Scientist: The target is a gas vesicle protein from Streptomycetaceae: MIPTLITLPRTAADEIGPRRPGAIYQNADGRFEVLALITDSREAAQLLRRDSARWAVIVRDTLRPDGQPFAVGSVWTTSDYLLREGRPAYTQAA

The starting binder is this nanobody, numbered sequentially along its chain: EVQLVESGGGLVQPGGSLRLSCAASGFSLTRFDEIHWVRRAPGKGEELVARILLVGGSTYYADSVKGRFTISADISKNTAYLQMNSLRVEDTAVYYCARKPLPVRDGGGGGGSDHWGQGTLVTVSS

Predicted starting complex, target first:
């Protein structure tokens, strides 16, 4: 299946930063692989249990490979470090 | 009533195959759920065998089963599966499935409770 190009508002894109499926990033809490990006606001609000949420990122802790994935709504900051870029497949036309 | 019902267990010779099913009733699987297969062998604790995140399809397998077992799910049938190939005597165990809602980082109450099945026995013996 060819994925649809995700078009995000500028504020959401800035807040998500470079997190795309397949990306690996690190911060003070650990090292994480991005598994999915949820950009439907209704789904994100439901998933994060916050009515104001507009997006969510699903990650797994790469240092605990048997651990359950989890959702985050945290904003990308200078305390986050991208270790591996995610898949560019989301640049394909809708 | 909320249930997960495992089926497909039984007696099989080493090298054989079984397909376990885990059918949900009384609730619907969603793309934000994970399905876990856990086994308990006599004299051993629980071992996570496999899990699948329904959105995106990301999987994890224990090293002991990699390459032999495949987890899958069909949301439209409200059912998850564990295909077990090249079975070995050490795979003998009661196999349980669980539906676990995806947790949220902030440690809030999460997306509801875990649901567990009652288990299905797999015996691998010559």
């Amino acid at each position: 299946m060819i994925p649809t190009l995700i078009t995000l508002p500028r504020t959401a894109a800035d807040e998500i930063g470079p997190r795309r499926p397949g990306a690996i990033y690190q911060n003070a809490d650990g090292r994480f692989e991005v598994l999915a990006l949820i950009t439907d606001s209704r789904e994100a609000a439901q998933l994060l249990r916050r009515d104001s949420a507009r997006w969510a990122v699903i990650v797994r802790d790469t240092l605990r490979p048997d651990g359950q994935p989890f959702a985050v709504g945290s904003v990308w900051t200078t305390s986050d470090y991208l270790l591996r870029e995610g898949r560019p497949a989301y640049t394909q036309a809708a | 009533e909320v249930q997960l019902v495992e089926s497909g267990g039984g007696l099989v010779q080493p090298g054989g195959s079984l397909r376990l099913s885990c059918a949900a009733s009384g609730f619907s699987l969603t793309r934000f759920d994970e399905i876990h297969w856990v086994r308990r062998a006599p004299g051993k604790g629980e071992e996570l065998v496999a899990r699948i995140l329904l959105v995106g399809g990301s999987t994890y397998y224990a090293d002991s089963v990699k390459g032999r077992f495949t987890i899958s799910a069909d949301i439209s049938k409200n059912t998850a599966y564990l295909q077990m190939n090249s079975l070995r005597v050490e795979d003998t165990a009661v196999y349980y499935c669980a539906r676990k809602p995806l947790p949220v980082r902030d440690g809030g109450g999460g997306g509801g409770s875990d649901h567990w099945g009652q288990g299905t026995l797999v015996t691998v013996s010559s």

Colleague: Every structure and outcome here is a computed prediction, and none is a measurement.

Scientist: The first mutant has L53→W and R105→Y. Binder L53 rests on target L35, while R105 touches target F32 and F70, forms a salt bridge with D29 and shares a backbone hydrogen bond with A71. Is it predicted to bind worse?

Colleague: Yes, far worse, so the starting design remains the parent sequence. The mutant cannot be placed reliably on the target. The aromatic rings may not fit, but neither edit can be blamed alone.

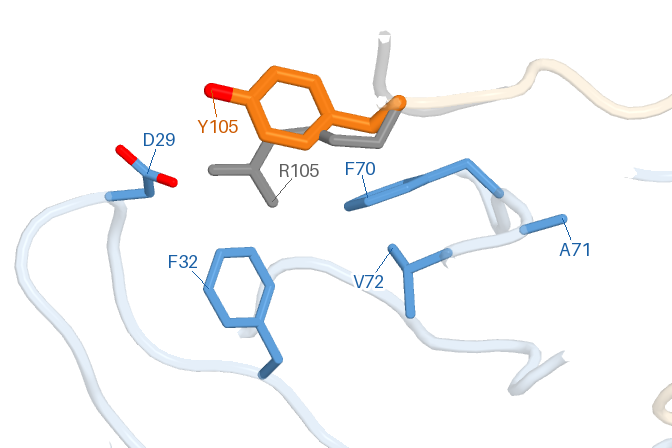
R105→Y near target D29, F32, F70 and A71, with the old side chain gray, the new one orange and target residues blue. Here and below, any dashes link polar atoms that lie close in one sampled model; only those that persist from model to model count as bonds in the text.

Scientist: Before I order F32→Y with R105→Q, are they expected to hurt binding? Binder F32 sits against target I38, E43 and L47, and R105 pairs with target D29.

Colleague: No, they are predicted to be essentially neutral, and neither is kept. Y32 hydrogen-bonds to target E43, while Q105 gives up arginine's contacts and only grazes target R49. The binder shifts, and its E34 trades a hydrogen bond with target Q68 for a salt bridge with R60. Gains may offset losses.

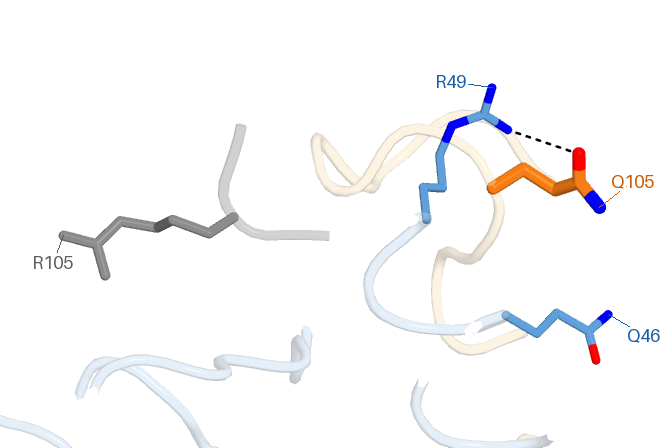
R105→Q near target Q46 and R49, with the old binder laid onto the new pose.

Scientist: With R51→L and V55→I in CDR2, would predicted binding get stronger? R51 hydrogen-bonds to the backbone of target P65, D66 and G67, and V55 brushes target I38 and I58.

Colleague: No, it is predicted to weaken greatly, and the parent sequence stays. No dependable pose emerges. Leucine's side chain cannot make those bonds, which may matter, though V55→I could contribute.

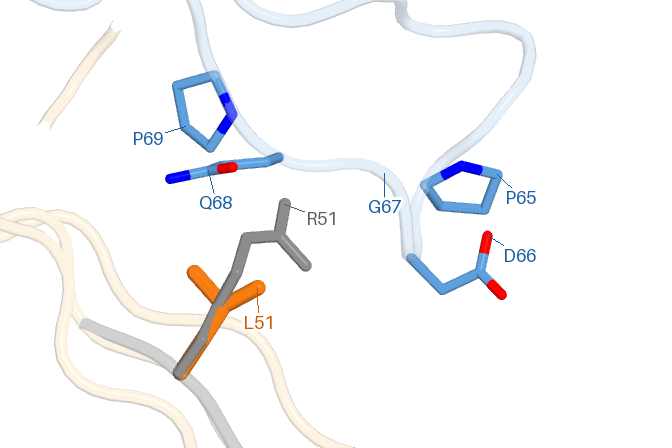
R51→L beside the target loop from P65 to P69, with the mutant laid onto the earlier pose.

Scientist: How do V55→Y and K100→L affect recognition? V55 lightly touches target I38 and I58, and K100, in CDR3, just reaches target Q68.

Colleague: Predicted recognition suffers, so both are dropped. The binder's placement becomes uncertain, and such faint original contacts don't explain why.

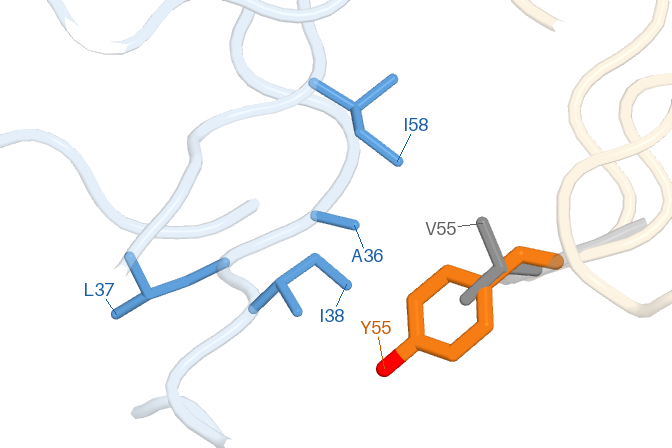
V55→Y near target A36, L37, I38 and I58.

Scientist: Are S28→T in CDR1 and G107→L in CDR3 deleterious? Neither original residue has a steady target contact.

Colleague: No, they are computed to be neutral and are left behind. T28 still has no steady partner, and L107 reaches target L48 without evident benefit.

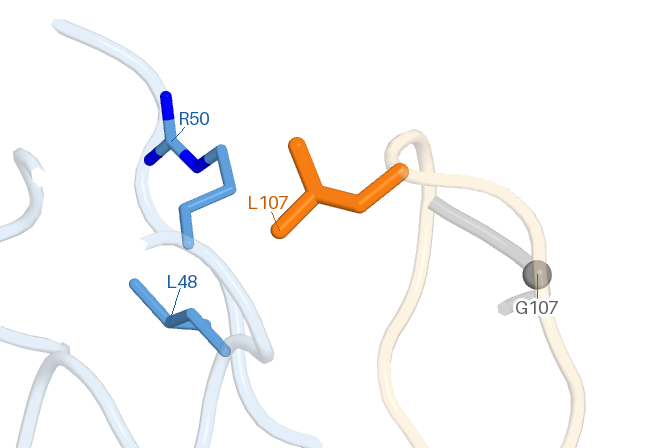
G107→L near target L48 and R50, with the old binder laid onto the new pose.

Scientist: Is modelled binding worse after E34→W and R105→Y? E34, in CDR1, hydrogen-bonds to target Q68 and touches P69, while R105 meets target D29, F32, F70 and A71.

Colleague: Yes, it is predicted to be far worse, and the parent sequence stands. There is no trustworthy pose. Both mutants with Y105 fare badly, which casts suspicion on it, but each also adds a bulky tryptophan.

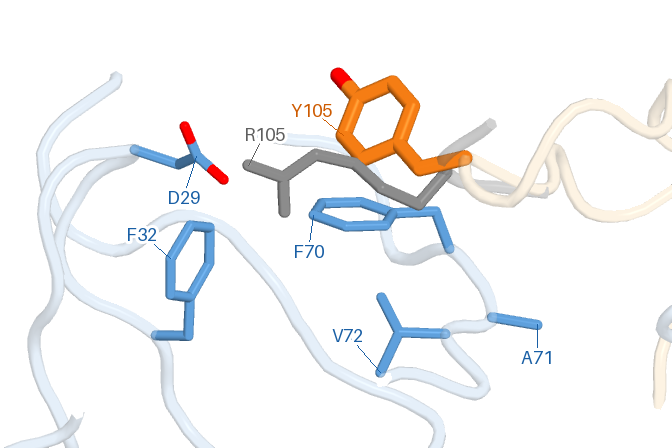
R105→Y beside target D29, F32, F70 and V72.

Scientist: Before ordering E34→Q with K100→R, should I expect binding to suffer? E34 bonds to target Q68, which K100 only skims.

Colleague: No, the prediction is essentially neutral, so nothing is carried forward. Q34 loses the hydrogen bond but still touches target P69, and R100 stays at the fringe of Q68. Glutamate's charge looks dispensable.

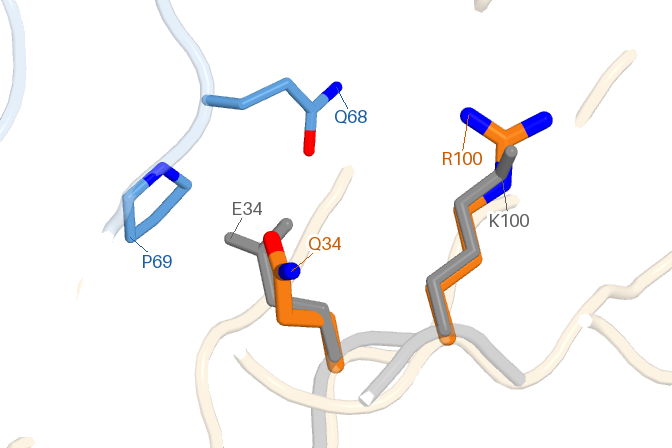
E34→Q and K100→R near target Q68 and P69.

Scientist: If the binder carried E34→I and K100→R, changing those same neighbours of target Q68, would predicted binding strengthen?

Colleague: Yes, it is predicted to get much stronger, and this becomes the parent sequence. I34 rests on target P69 and R100 hardly touches Q68, while binder R51 loses its bond to target D66. The previous mutant also has R100, so the advantage over it belongs to isoleucine. A branched, nonpolar side chain probably suits the proline ring better than a polar one.

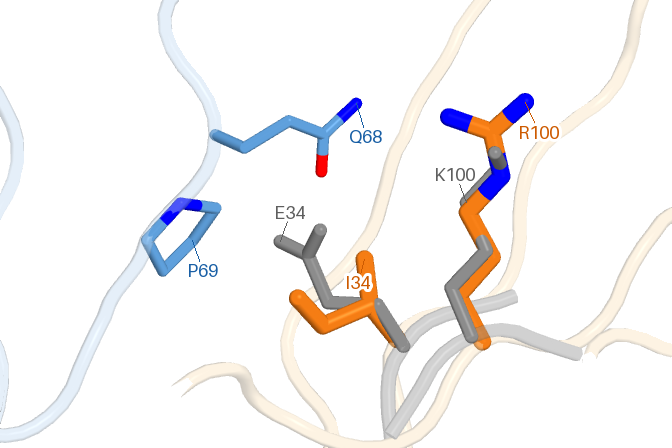
E34→I and K100→R near target Q68 and P69.

Scientist: Help me understand what I34→T and S58→G do to recognition. I34 lies on target P69, and S58, in CDR2, on target L35.

Colleague: Modelled recognition suffers, and neither edit stays. T34 keeps P69 and hydrogen-bonds to target Q68, while G58 loses L35. The new bond may not repay the lost nonpolar surface and packing, though the two effects can't be separated.

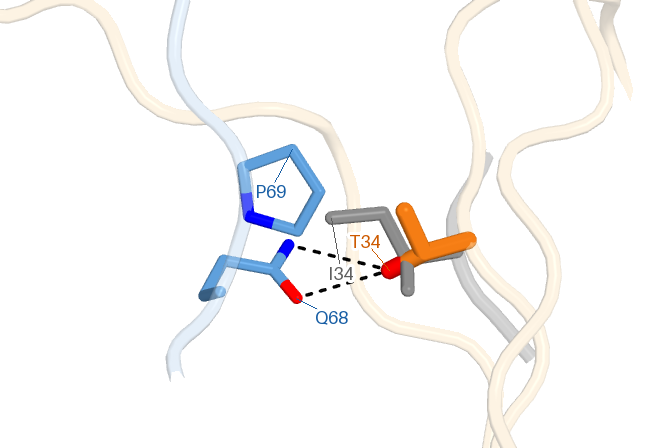
I34→T beside target Q68 and P69.

Scientist: Is I34→V with L53→H deleterious? Both original residues touch target P69, and L53 also meets target L35.

Colleague: Yes, severely so in the prediction, and the parent sequence is unchanged. The binder finds no convincing placement. Valine is smaller and histidine more polar, so either could weaken the nonpolar contact around P69.

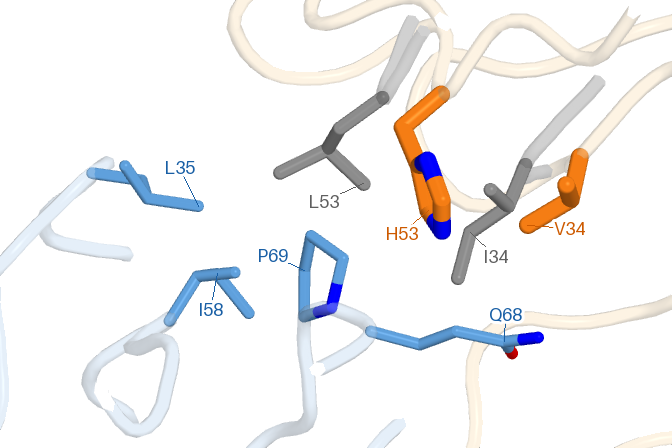
L53→H and I34→V near target L35, I58, Q68 and P69.

Scientist: Is predicted binding worse after R105→N and G107→L? R105 now touches target F70 and bonds to the backbone of A71, while G107 has no steady partner.

Colleague: No, it is predicted to be about the same, and the edits are set aside. N105 keeps the A71 bond, and L107 makes no lasting contact. That bond uses only backbone atoms, which may explain why a shorter side chain is tolerated.

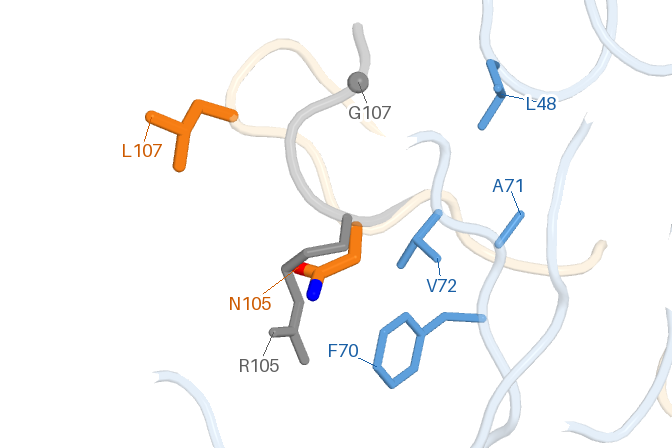
R105→N and G107→L near target L48, F70, A71 and V72.

Scientist: Before L102→I and G110→S go on the order sheet, do they hurt predicted binding? In CDR3, L102 nestles among target L47, I58, P69 and F70, and the backbone of G110 bonds to target R49.

Colleague: No, they are actually predicted to help, and both join the parent sequence. I102 exchanges P69 for target A71, and S110 keeps the R49 bond. Isoleucine's branching may fit this hydrophobic patch better, or serine may steady the loop.

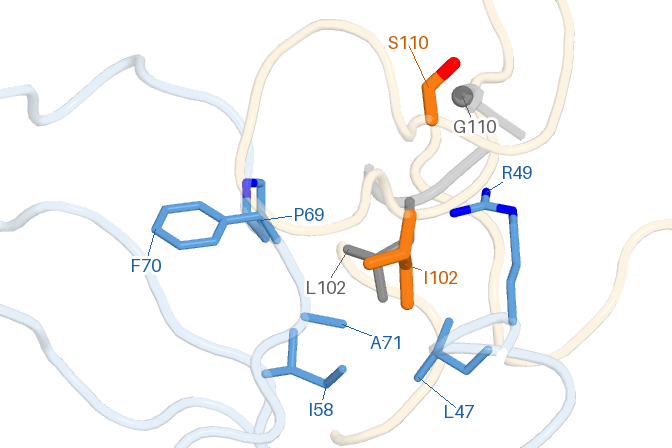
L102→I and G110→S among target L47, R49, I58, F70 and A71.

Scientist: Would I102→M and G109→K strengthen modelled binding? I102 occupies that patch, and the backbone of G109 bonds to target R49.

Colleague: No, it is predicted to weaken instead, so both are discarded. M102 touches the same residues leucine did. K109 scarcely reaches R49, and binder S110 loses its bond there too. Glycine may permit a loop shape that lysine disfavors, although methionine could share the blame.

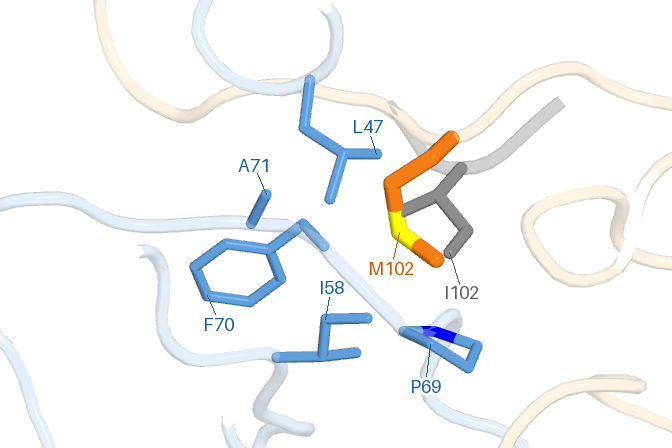
I102→M among target L47, I58, P69, F70 and A71.

Scientist: I wonder how R31→L and L53→I affect recognition. R31, in CDR1, forms a salt bridge with target E43, and L53 lies against target L35 and I58.

Colleague: Predicted recognition suffers greatly, and the parent sequence stays. L31 cannot form the salt bridge, and I53 trades target I58 for P69. Binder V55, S58 and I102 also lose contacts. Both the missing charge and the disturbed packing are plausible causes.

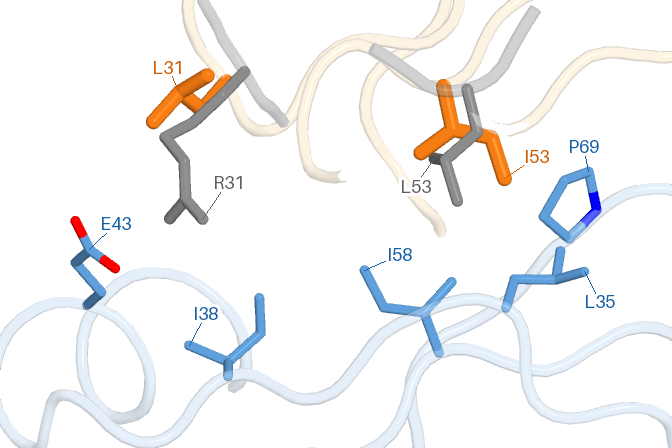
L53→I and R31→L near target L35, E43, I58 and P69.

Scientist: Are F32→R and R51→M deleterious? Binder F32 covers target I38, E43 and L47, and R51 now leans on target P69.

Colleague: Yes, they are computed to be deleterious and aren't kept. M51 still touches P69. R32 pairs with target E43 and bonds to Q46 but leaves I38 and L47, and binder S110 loses its bond to target R49. The new polar contacts may be a poor exchange for hydrophobic ones.

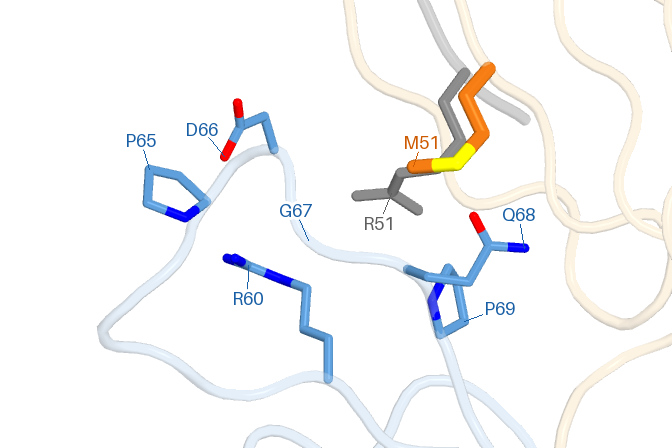
R51→M near target R60 and the loop from P65 to P69.

Scientist: Is predicted binding worse with F32→L and S58→A? Binder F32 contacts target I38, E43 and L47, and S58 contacts target L35.

Colleague: No, it is predicted to be better, making this the parent sequence. L32 fits against target E43, Q46 and L47, A58 keeps L35, and binder R105 regains target F32. Leucine may suit the helix surface, and alanine its nonpolar neighbour, but neither edit is tested alone.

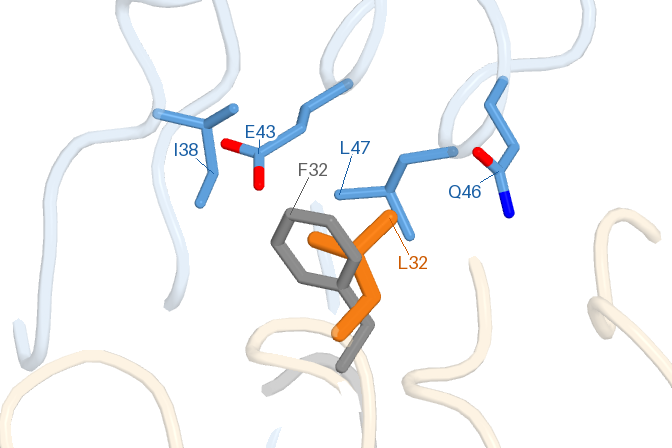
F32→L beside target I38, E43, Q46 and L47.

Scientist: Before I order L53→M with R100→L, are they expected to hurt binding? L53 sits on target L35 and I58, and R100 grazes target Q68.

Colleague: Yes, predicted binding suffers, so the parent sequence holds. M53 keeps both contacts and adds target P69, while L100 still only grazes Q68. The contacts don't explain the decline.

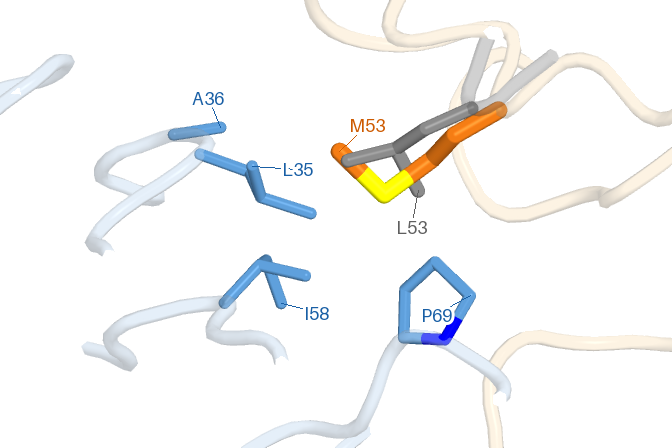
L53→M near target L35, A36, I58 and P69.

Scientist: Would R100→Q and V104→Q make computed binding stronger? R100 is at the edge of target Q68, and V104, in CDR3, rests on target L48.

Colleague: No, it is predicted to stay about the same, and neither is adopted. Q100 hydrogen-bonds to Q68, and Q104 to the backbone of target L47 and L48. These bonds may only repay the cost of taking polar groups out of water.

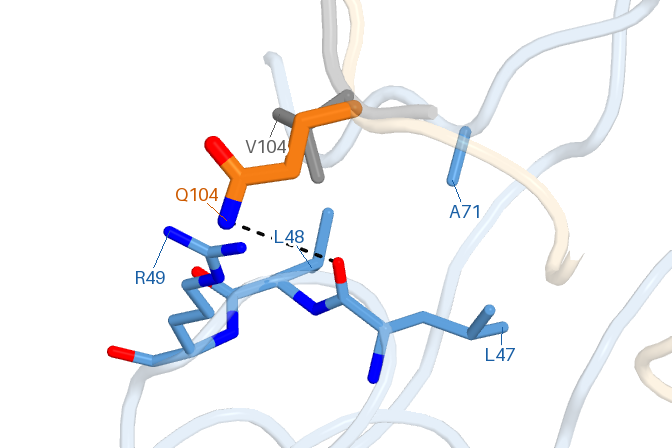
V104→Q near target L47, L48, R49 and A71.

Scientist: What do R31→G and I34→T do to recognition? R31 pairs with target E43, and I34 now touches target Q68 and P69.

Colleague: Predicted recognition suffers greatly, and both are dropped. G31 has no steady contact, and T34 bonds to target Q68 while binder H36 loses its own bond there. Losing the salt bridge and putting a polar group beside P69 may both contribute.

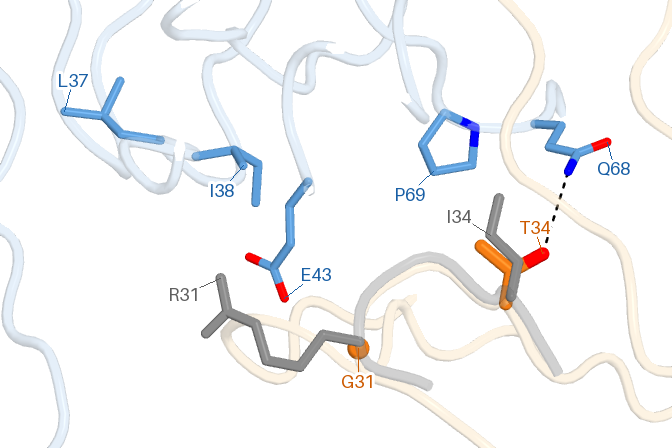
I34→T and R31→G near target I38, E43, Q68 and P69.

Scientist: Which design comes out best overall?

Colleague: The one carrying F32→L, E34→I, S58→A, K100→R, L102→I and G110→S. It has a confidently modelled interface and is predicted to bind far better than the starting design: EVQLVESGGGLVQPGGSLRLSCAASGFSLTRLDIIHWVRRAPGKGEELVARILLVGGATYYADSVKGRFTISADISKNTAYLQMNSLRVEDTAVYYCARRPIPVRDGGGSGGSDHWGQGTLVTVSS

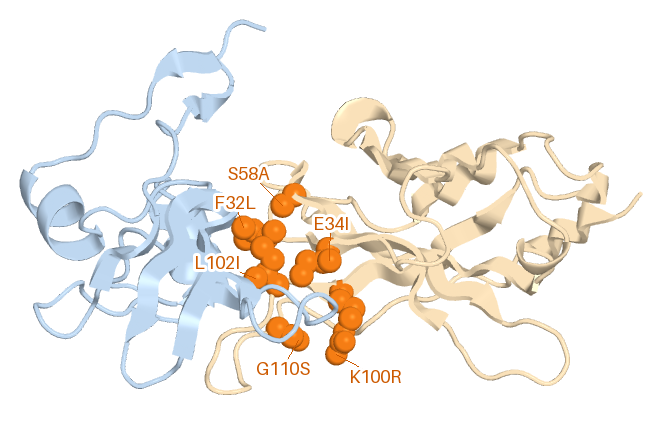
The final complex, with the target pale blue, the binder pale orange and side chains that differ from the start as orange spheres.

Scientist: What does this target want from a binder?

Colleague: The predictions favor compact nonpolar side chains. The clearest case is binder I34 against target P69. Others, whose edits come only in pairs, are I102 among target L47, I58 and F70, L32 on the target helix, and L53 and A58 on target L35.

Around that packing, the favored design keeps R31 paired with target E43, R51 bonded to the backbone of target G67, and the backbones of P103 and R105 bonded to target A71. Mutants with glutamine or asparagine at binder position 105 hold level, while those with tyrosine fall sharply.

With the same caution about paired edits, the predictions argue against replacing binder R31, R51, L53, V55 or G109, and against threonine, valine or tryptophan at position 34. Extra hydrogen bonds bring no reliable predicted gain, so the fit of the nonpolar side chains appears to matter more.